Editing a minibinder against an SseB domain protein

The starting design is a 65-residue minibinder that rests a helix and a strand against its target, an SseB protein N-terminal domain-containing protein from Microbacteriaceae.

Starting design: QYLLLDDDDAGVFDADGRVTRAAWRAFKRRLFDLIVEPDEEVELTEHPPDGARRPRTRRVRLVRQ

Target: MEAVREPTELERMIVLAQADRVTGEAVLRVFADSRVVIPSGTPVSHNLSQLQPLLFDNNGTSMLAAFTHLDQIGDFAELAAFSLTIMGRLLLVSMPPGAGLVLNRSRSIGLELQPDAIRLFVRDIREQANEADEGR

Here is the predicted structure of the unmutated complex.
């Protein structure tokens, strides 16, 4: 019998969002402060431009695949021989404005984050950073 | 309506509503700069094609060539 690990904070937030107990903004706030896993088809050694993320088409919307933990990748490891683990904030501020995120695709603790939610969250982060710089 | 289209560097979306190849290249470049500038290490994991072996994780520092 394998030991069951404790859910991460991000995973707990996803469960709450699935139950309509928290908003997508609350998930994004925790995501930004969480380590997240991005599958890649190529090794990323010295040049991130070789990153080959897994993309899915959700009714015309480009969705980038990310995972809350290495053990959530499952069968996608057959499509992506490597993965990169980074802080979620770096991923969010880098996203193209029209792309969404699909977290833990094909798992029970999955969530889709739409492009507009991400764009608005990143805008708010940037505005808060500007206000902090003015706080003298 | 042609104003959407094959406008290379201005468009985030192609004619089919998908994020353009150029926008994905810009994403990769922006992400790289955000990791390299603060000189942070990232974790790289290899997922062996033989599921009997465990994934191997190492810390790497990305640098401009």
């Amino acid at each position: 019998m394998e030991a069951v690990r404790e859910p991460t904070e991000l995973e707990r937030m996803i469960v709450l969002a699935q139950a309509d107990r928290v908003t997508g903004e609350a998930v994004l706030r925790v995501f930004a402060d969480s380590r997240v896993v991005i599958p890649s088809g190529t090794p990323v050694s010295h040049n991130l431009s070789q990153l080959q993320p897994l993309l899915f088409d959700n009714n015309g919307t480009s969705m980038l695949a990310a995972f809350t933990h290495l053990d959530q990748i499952g069968d996608f490891a057959e499509l992506a021989a490597f993965s990169l683990t980074i802080m979620g904030r770096l991923l969010l501020v880098s996203m193209p404005p029209g792309a969404g995120l699909v977290l833990n695709r094909s798992r029970s603790i999955g969530l889709e984050l739409q492009p507009d939610a991400i764009r608005l969250f990143v805008r708010d982060i940037r505005e808060q950073a500007n206000e902090a710089d003015e706080g003298r | 309506q042609y104003l959407l289209l094959d406008d290379d560097d201005a468009g985030v979306f192609d004619a089919d509503g998908r994020v353009t190849r150029a926008a994905w290249r810009a994403f990769k470049r922006r992400l790289f700069d955000l990791i390299v500038e603060p000189d942070e290490e990232v974790e790289l994991t290899e997922h062996p094609p033989d599921g009997a072996r465990r994934p191997r994780t190492r810390r790497v520092r990305l640098v401009r060539q």

The binder's helix lays Trp24, Phe27 and Leu31 on a largely nonpolar surface that includes target Leu48, Leu55, Leu64 and Pro96. Binder Glu43, Thr45 and His47 form backbone hydrogen bonds with target Thr85, Ser83 and Ala81.

All structures and outcomes here are computed, not measured. Each mutant is made from the best design so far, called the reference, and compared with it.

Introducing F13L, W24R, L44V and E46R greatly decreases predicted affinity. Binder Trp24 touches target Leu55, Leu64, Pro96 and Ala99, whereas arginine keeps only Leu55. The other edited positions keep their partners, so trading a broad ring for a charge on this nonpolar patch is a plausible cause, though it is not tested alone.

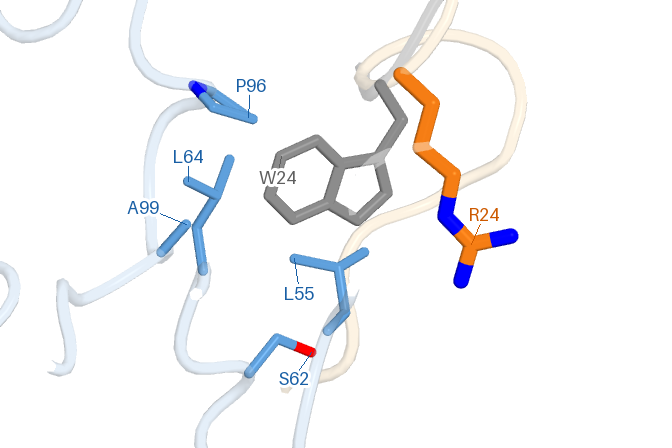
W24R beside target Leu55, Leu64 and Pro96, with the old side chain gray, the new one orange and target residues blue. Throughout, dashed lines are the polar contacts of just the one model drawn; the text follows the consensus of the predictions, so the two can differ.

The R18N, T57L mutant is predicted to perform worse against the target than the reference. Binder Asn18 gains a hydrogen bond to the backbone of target Gly60, while position 57 loses a faint contact with target Leu70. The binder's strand also loses packing against target Ile86 and Arg35, which may outweigh the new bond.

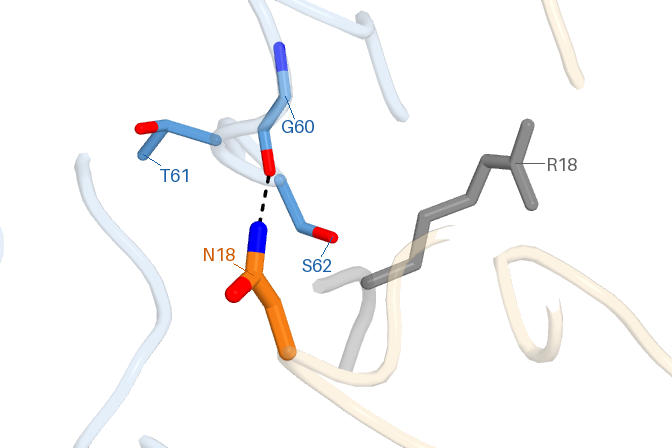
R18N near target Gly60, Thr61 and Ser62.

Carrying K28T, L31V, L34M and E46D, the binder is severely impaired in predicted binding. It can no longer be placed reliably, so its new contacts are unknown. Threonine and valine are shorter than the residues they replace and less suited to a helix, which might loosen the fit near target Leu48 and Ser49.

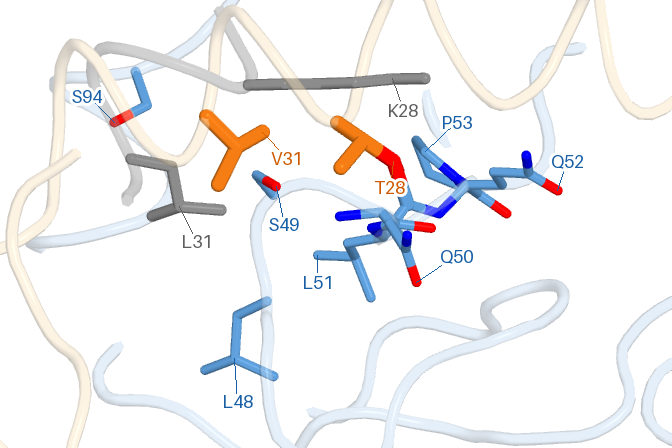
K28T and L31V with target Leu48, Ser49, Leu51 and Ser94.

For F27M, K28Y, R61Y and V63A, computed affinity shows a steep decline from the reference. Binder Tyr28 hydrogen-bonds along the target backbone from Leu48 to Leu51, but Met27 gives up the phenylalanine's contacts with target Leu64, Leu91 and Ser94. Extra bonds to a loop may be poor compensation for lost hydrophobic packing.

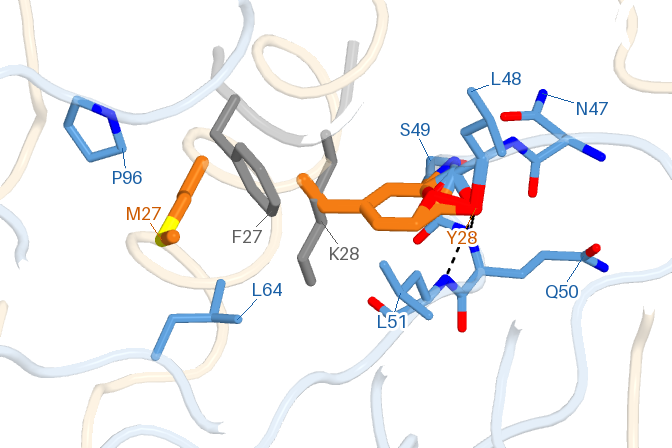
K28Y and F27M with target Leu48, Leu51, Leu64 and Pro96.

Introducing W24R, D33R, L44V and H47F sharply lowers predicted affinity, and no dependable bound arrangement emerges. W24R and L44V both recur from an earlier loss. In addition, phenylalanine cannot supply the side-chain hydrogen bond that binder His47 makes to target Ser83, although the edits' effects cannot be separated.

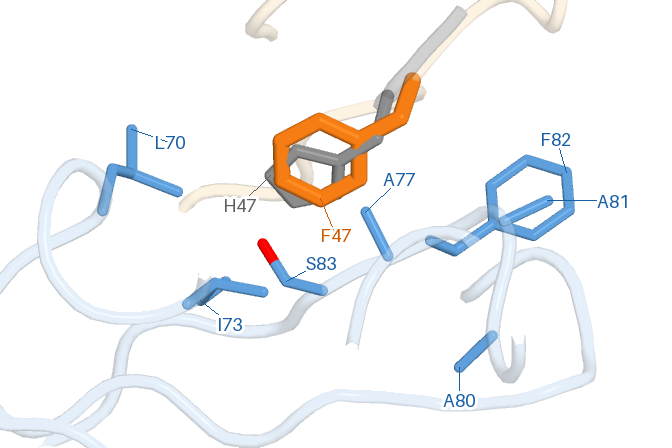
H47F with target Ala77, Ala81, Phe82 and Ser83.

Against the target, the Y2P, L3Y, D6N, L62F mutant is predicted to perform better, and it becomes the reference. Binder positions 2 and 3 previously had no stable partners. Now Pro2 sits against target Leu54, Phe56, Phe76 and Leu79, while Tyr3 pairs its backbone with target Leu55. Near the binder's other end, Phe62 keeps target Leu48 and adds Ser45 and His46. The interface has spread at both ends, and either could account for the gain.

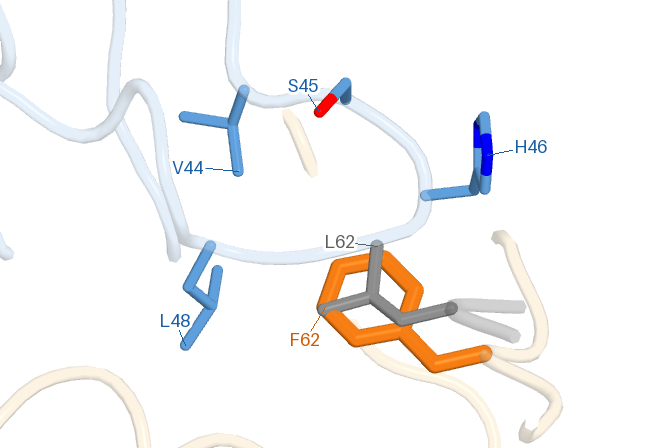
L62F beside target Ser45, His46 and Leu48.

With Y3H, L4F, V19A and F32S, modelled binding is weaker than that of the new reference. Binder His3 keeps the backbone pairing but loses target Phe56, Ala19 no longer reaches target Pro96, Gly98 or Ala99, and Ser32 loses target Asn47. Although binder Phe4 adds target Ala80, the smaller side chains probably leave too much surface uncovered.

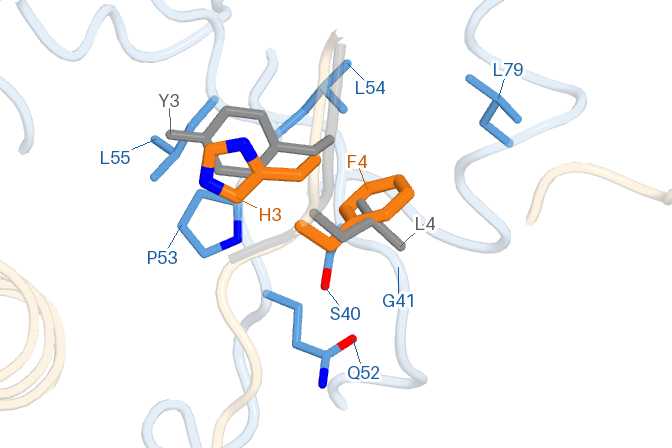
L4F and Y3H near target Gly41, Leu54, Leu55 and Leu79.

For A10P and F13W, predicted affinity shows no real departure from the reference, which stays. Neither loop position holds a lasting contact with the target before or after, so even a large tryptophan seems to add little here.

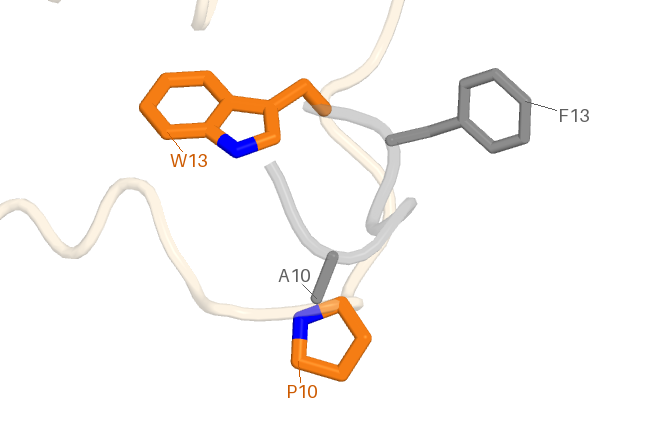
F13W and A10P, with no target residue close enough to draw.

Introducing V19L, K28N, L34A and E43Q leaves predicted affinity about the same, and the edits are not kept. Binder Asn28 still hydrogen-bonds to the backbone of target Leu51, while Leu19 and Ala34 retain part of the old packing. Binder Gln43 loses the salt bridge to target Arg35 but remains paired with target Thr85, suggesting that the charge is dispensable in this combination.

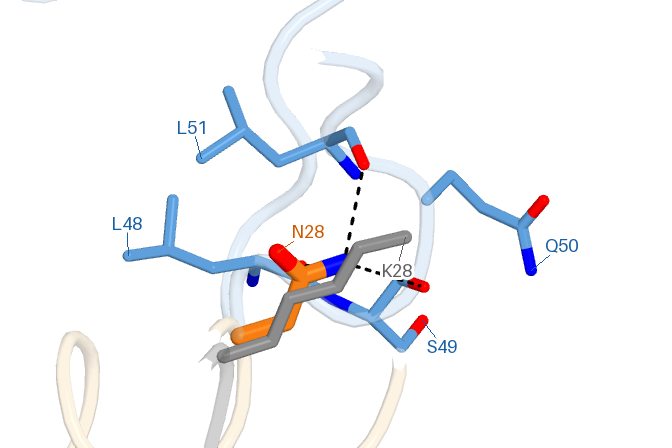
K28N beside the target loop from Leu48 to Leu51.

The R30M, L31Q, E43I, L44V mutant is expected to bind far worse than the reference, and it sits differently. Binder Leu31 had nestled among target Leu48, Ile86, Leu90 and Ser94, whereas Gln31 meets target Gln50 and Gln52. Binder position 30 moves from target Ser94 to Leu55 and Pro96. Burying a polar amide is costly, which may help drive the rearrangement.

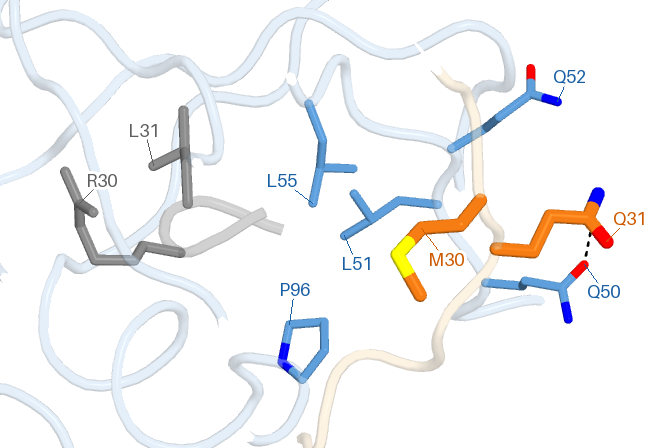
L31Q and R30M near target Gln50, Gln52, Leu55 and Pro96, with the old binder laid onto the new pose.

Carrying P2Y, Y3K, E46V and F62L, the binder is impaired in predicted binding. Its positions 2 and 3 let go of the patch around target Phe56, and Leu62 loses target Ser45. Binder Val46 still touches target Phe82, so undoing the earlier spread of the interface is the likelier explanation.

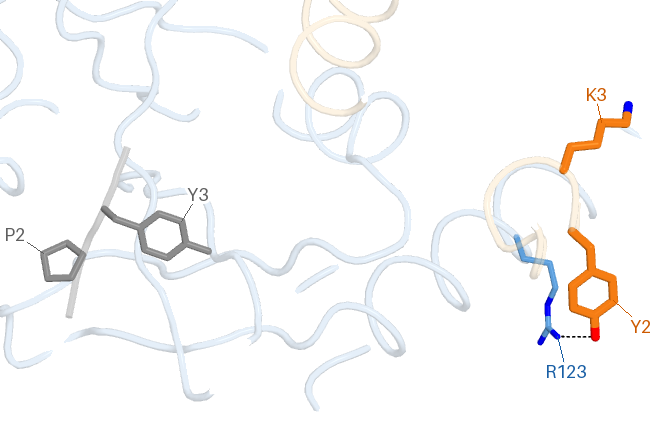
P2Y and Y3K with target Arg123, the old binder laid onto the new pose.

For P38L and E46V, computed affinity improves, and this mutant becomes the reference. Binder Leu38 only grazes target Leu90, while Val46 lies against target Phe82 as the glutamate did. Valine favors strands and is a less polar neighbor for an aromatic ring, which may help. It also appeared in the preceding, weaker mutant, however, and neither edit is tested alone.

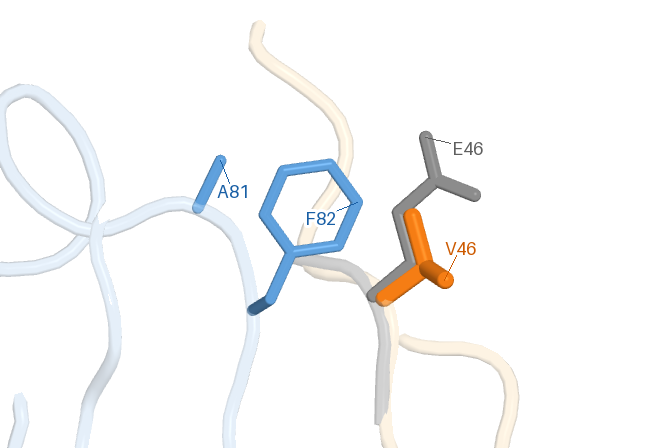
E46V beside target Ala81 and Phe82.

Introducing Q1S, D8N, A10P and P49A increases predicted affinity, and all are carried into the new reference. Binder Ser1 brushes target Leu55 and Phe56 as glutamine did, and the other edited residues have no stable partners. Binder Asn6 picks up target Gln52, but the contacts do not clearly explain the gain.

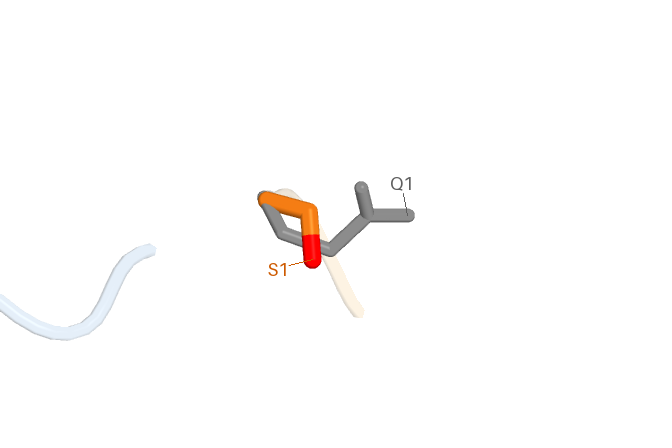
Q1S, with no target residue near enough to show.

The D9A, R53G mutant is predicted to perform worse than this reference. Neither loop position engages the target steadily in either design, so the contacts offer no explanation.

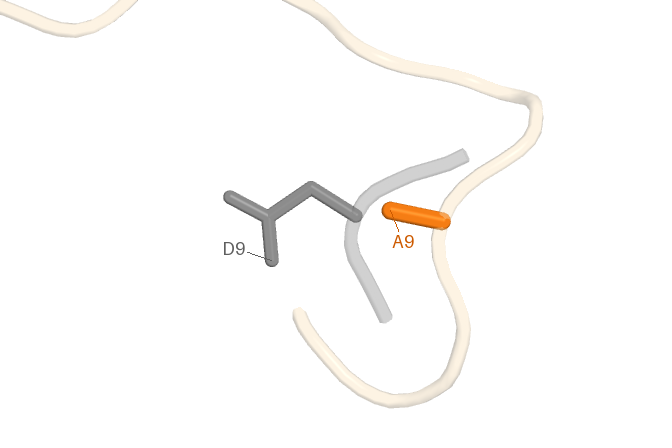
D9A, with no target residue within drawing range.

With W24V and H47L, the binder is weakened in modelled binding. Its Val24 touches only target Pro53, leaving the patch that tryptophan covered. Binder Leu47 keeps the backbone pairing with target Ala81 but loses target Ile73, Ala77 and Phe82, along with the hydrogen bond to Ser83. Both rings appear to fill spaces that these branched side chains fit poorly.

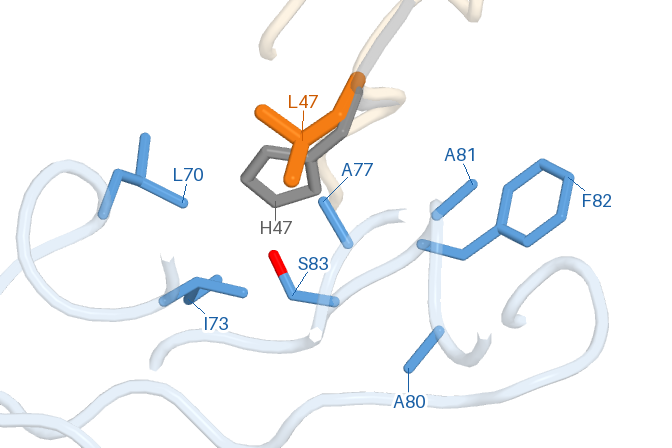
H47L with target Ile73, Ala77, Ala81, Phe82 and Ser83.

For Y3V, L4Y, W24M and K28W, predicted affinity falls far below the reference. The backbone bond to target Leu55 shifts from binder position 3 to 4, and binder Leu5 loses its pairing with target Pro53. Binder Met24 gives up target Leu64, Pro96 and Ala99, while Trp28 reaches target Ile38 and Pro53. The bulky new rings may displace the binder's N-terminal segment just as its helix loses packing.

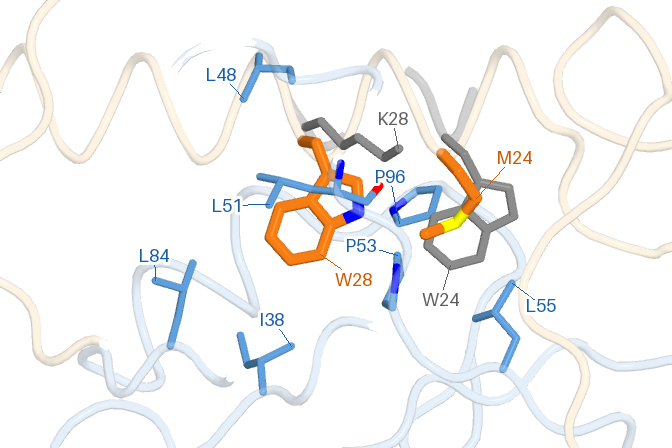
K28W and W24M with target Ile38, Leu51, Pro53, Leu55 and Pro96.

Introducing F27D, R30D, L31G and T45S greatly reduces predicted affinity and leaves the binder's placement uncertain. Aspartate would put a charge where binder Phe27 meets target Leu64, Leu91 and Met95. Glycine removes the side chain of binder Leu31 and tends to destabilize helices. Together these changes probably dismantle the helix's nonpolar face.

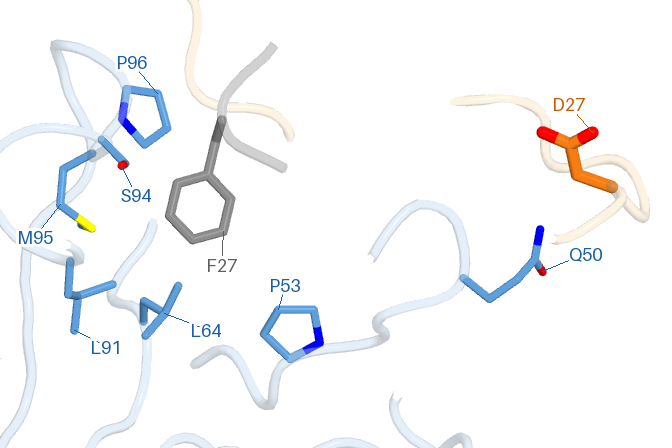
F27D near target Leu64, Leu91, Met95 and Pro96, with the mutant laid onto the earlier design's pose.

The best design is therefore the reference established by Q1S, D8N, A10P and P49A, which also carries Y2P, L3Y, D6N, L62F, P38L and E46V. It is predicted to bind far better than the start, and its interface is modelled with confidence.

Final design: SPYLLNDNDPGVFDADGRVTRAAWRAFKRRLFDLIVELDEEVELTVHPADGARRPRTRRVRFVRQ

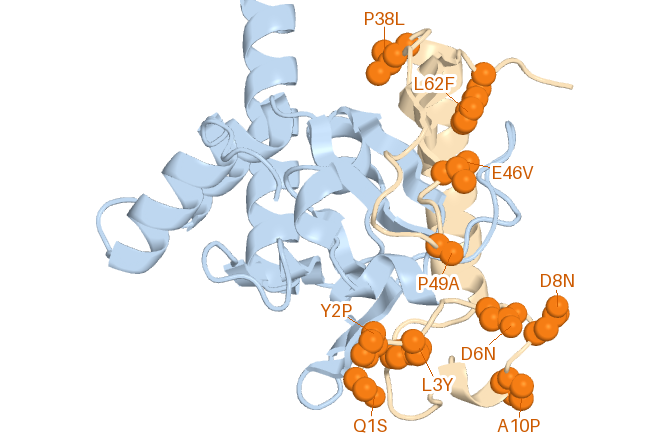
The final complex, with the target pale blue, the binder pale orange and side chains that differ from the start as orange spheres.

The predictions favor a binder helix with aromatic Trp24 and Phe27 over target Leu64 and Pro96, and nonpolar Leu31 against target Leu48 and Ile86. Every mutant that alters these positions fares worse, though always with other edits present. At binder position 28, lysine or asparagine can bond to the target's loop backbone, while large rings appear only in much poorer mutants.

They also favor backbone pairing with target Ala81, Ser83 and Thr85, with binder His47 supplying both a ring and a hydrogen bond, and valine acceptable at position 46. Binder Pro2 and Tyr3 extend coverage around target Phe56, and binder Phe62 does the same near target His46. The changes to avoid are charged, polar or smaller residues on the helix's nonpolar face, replacement of His47, and edits that detach or shift the N-terminal pairing.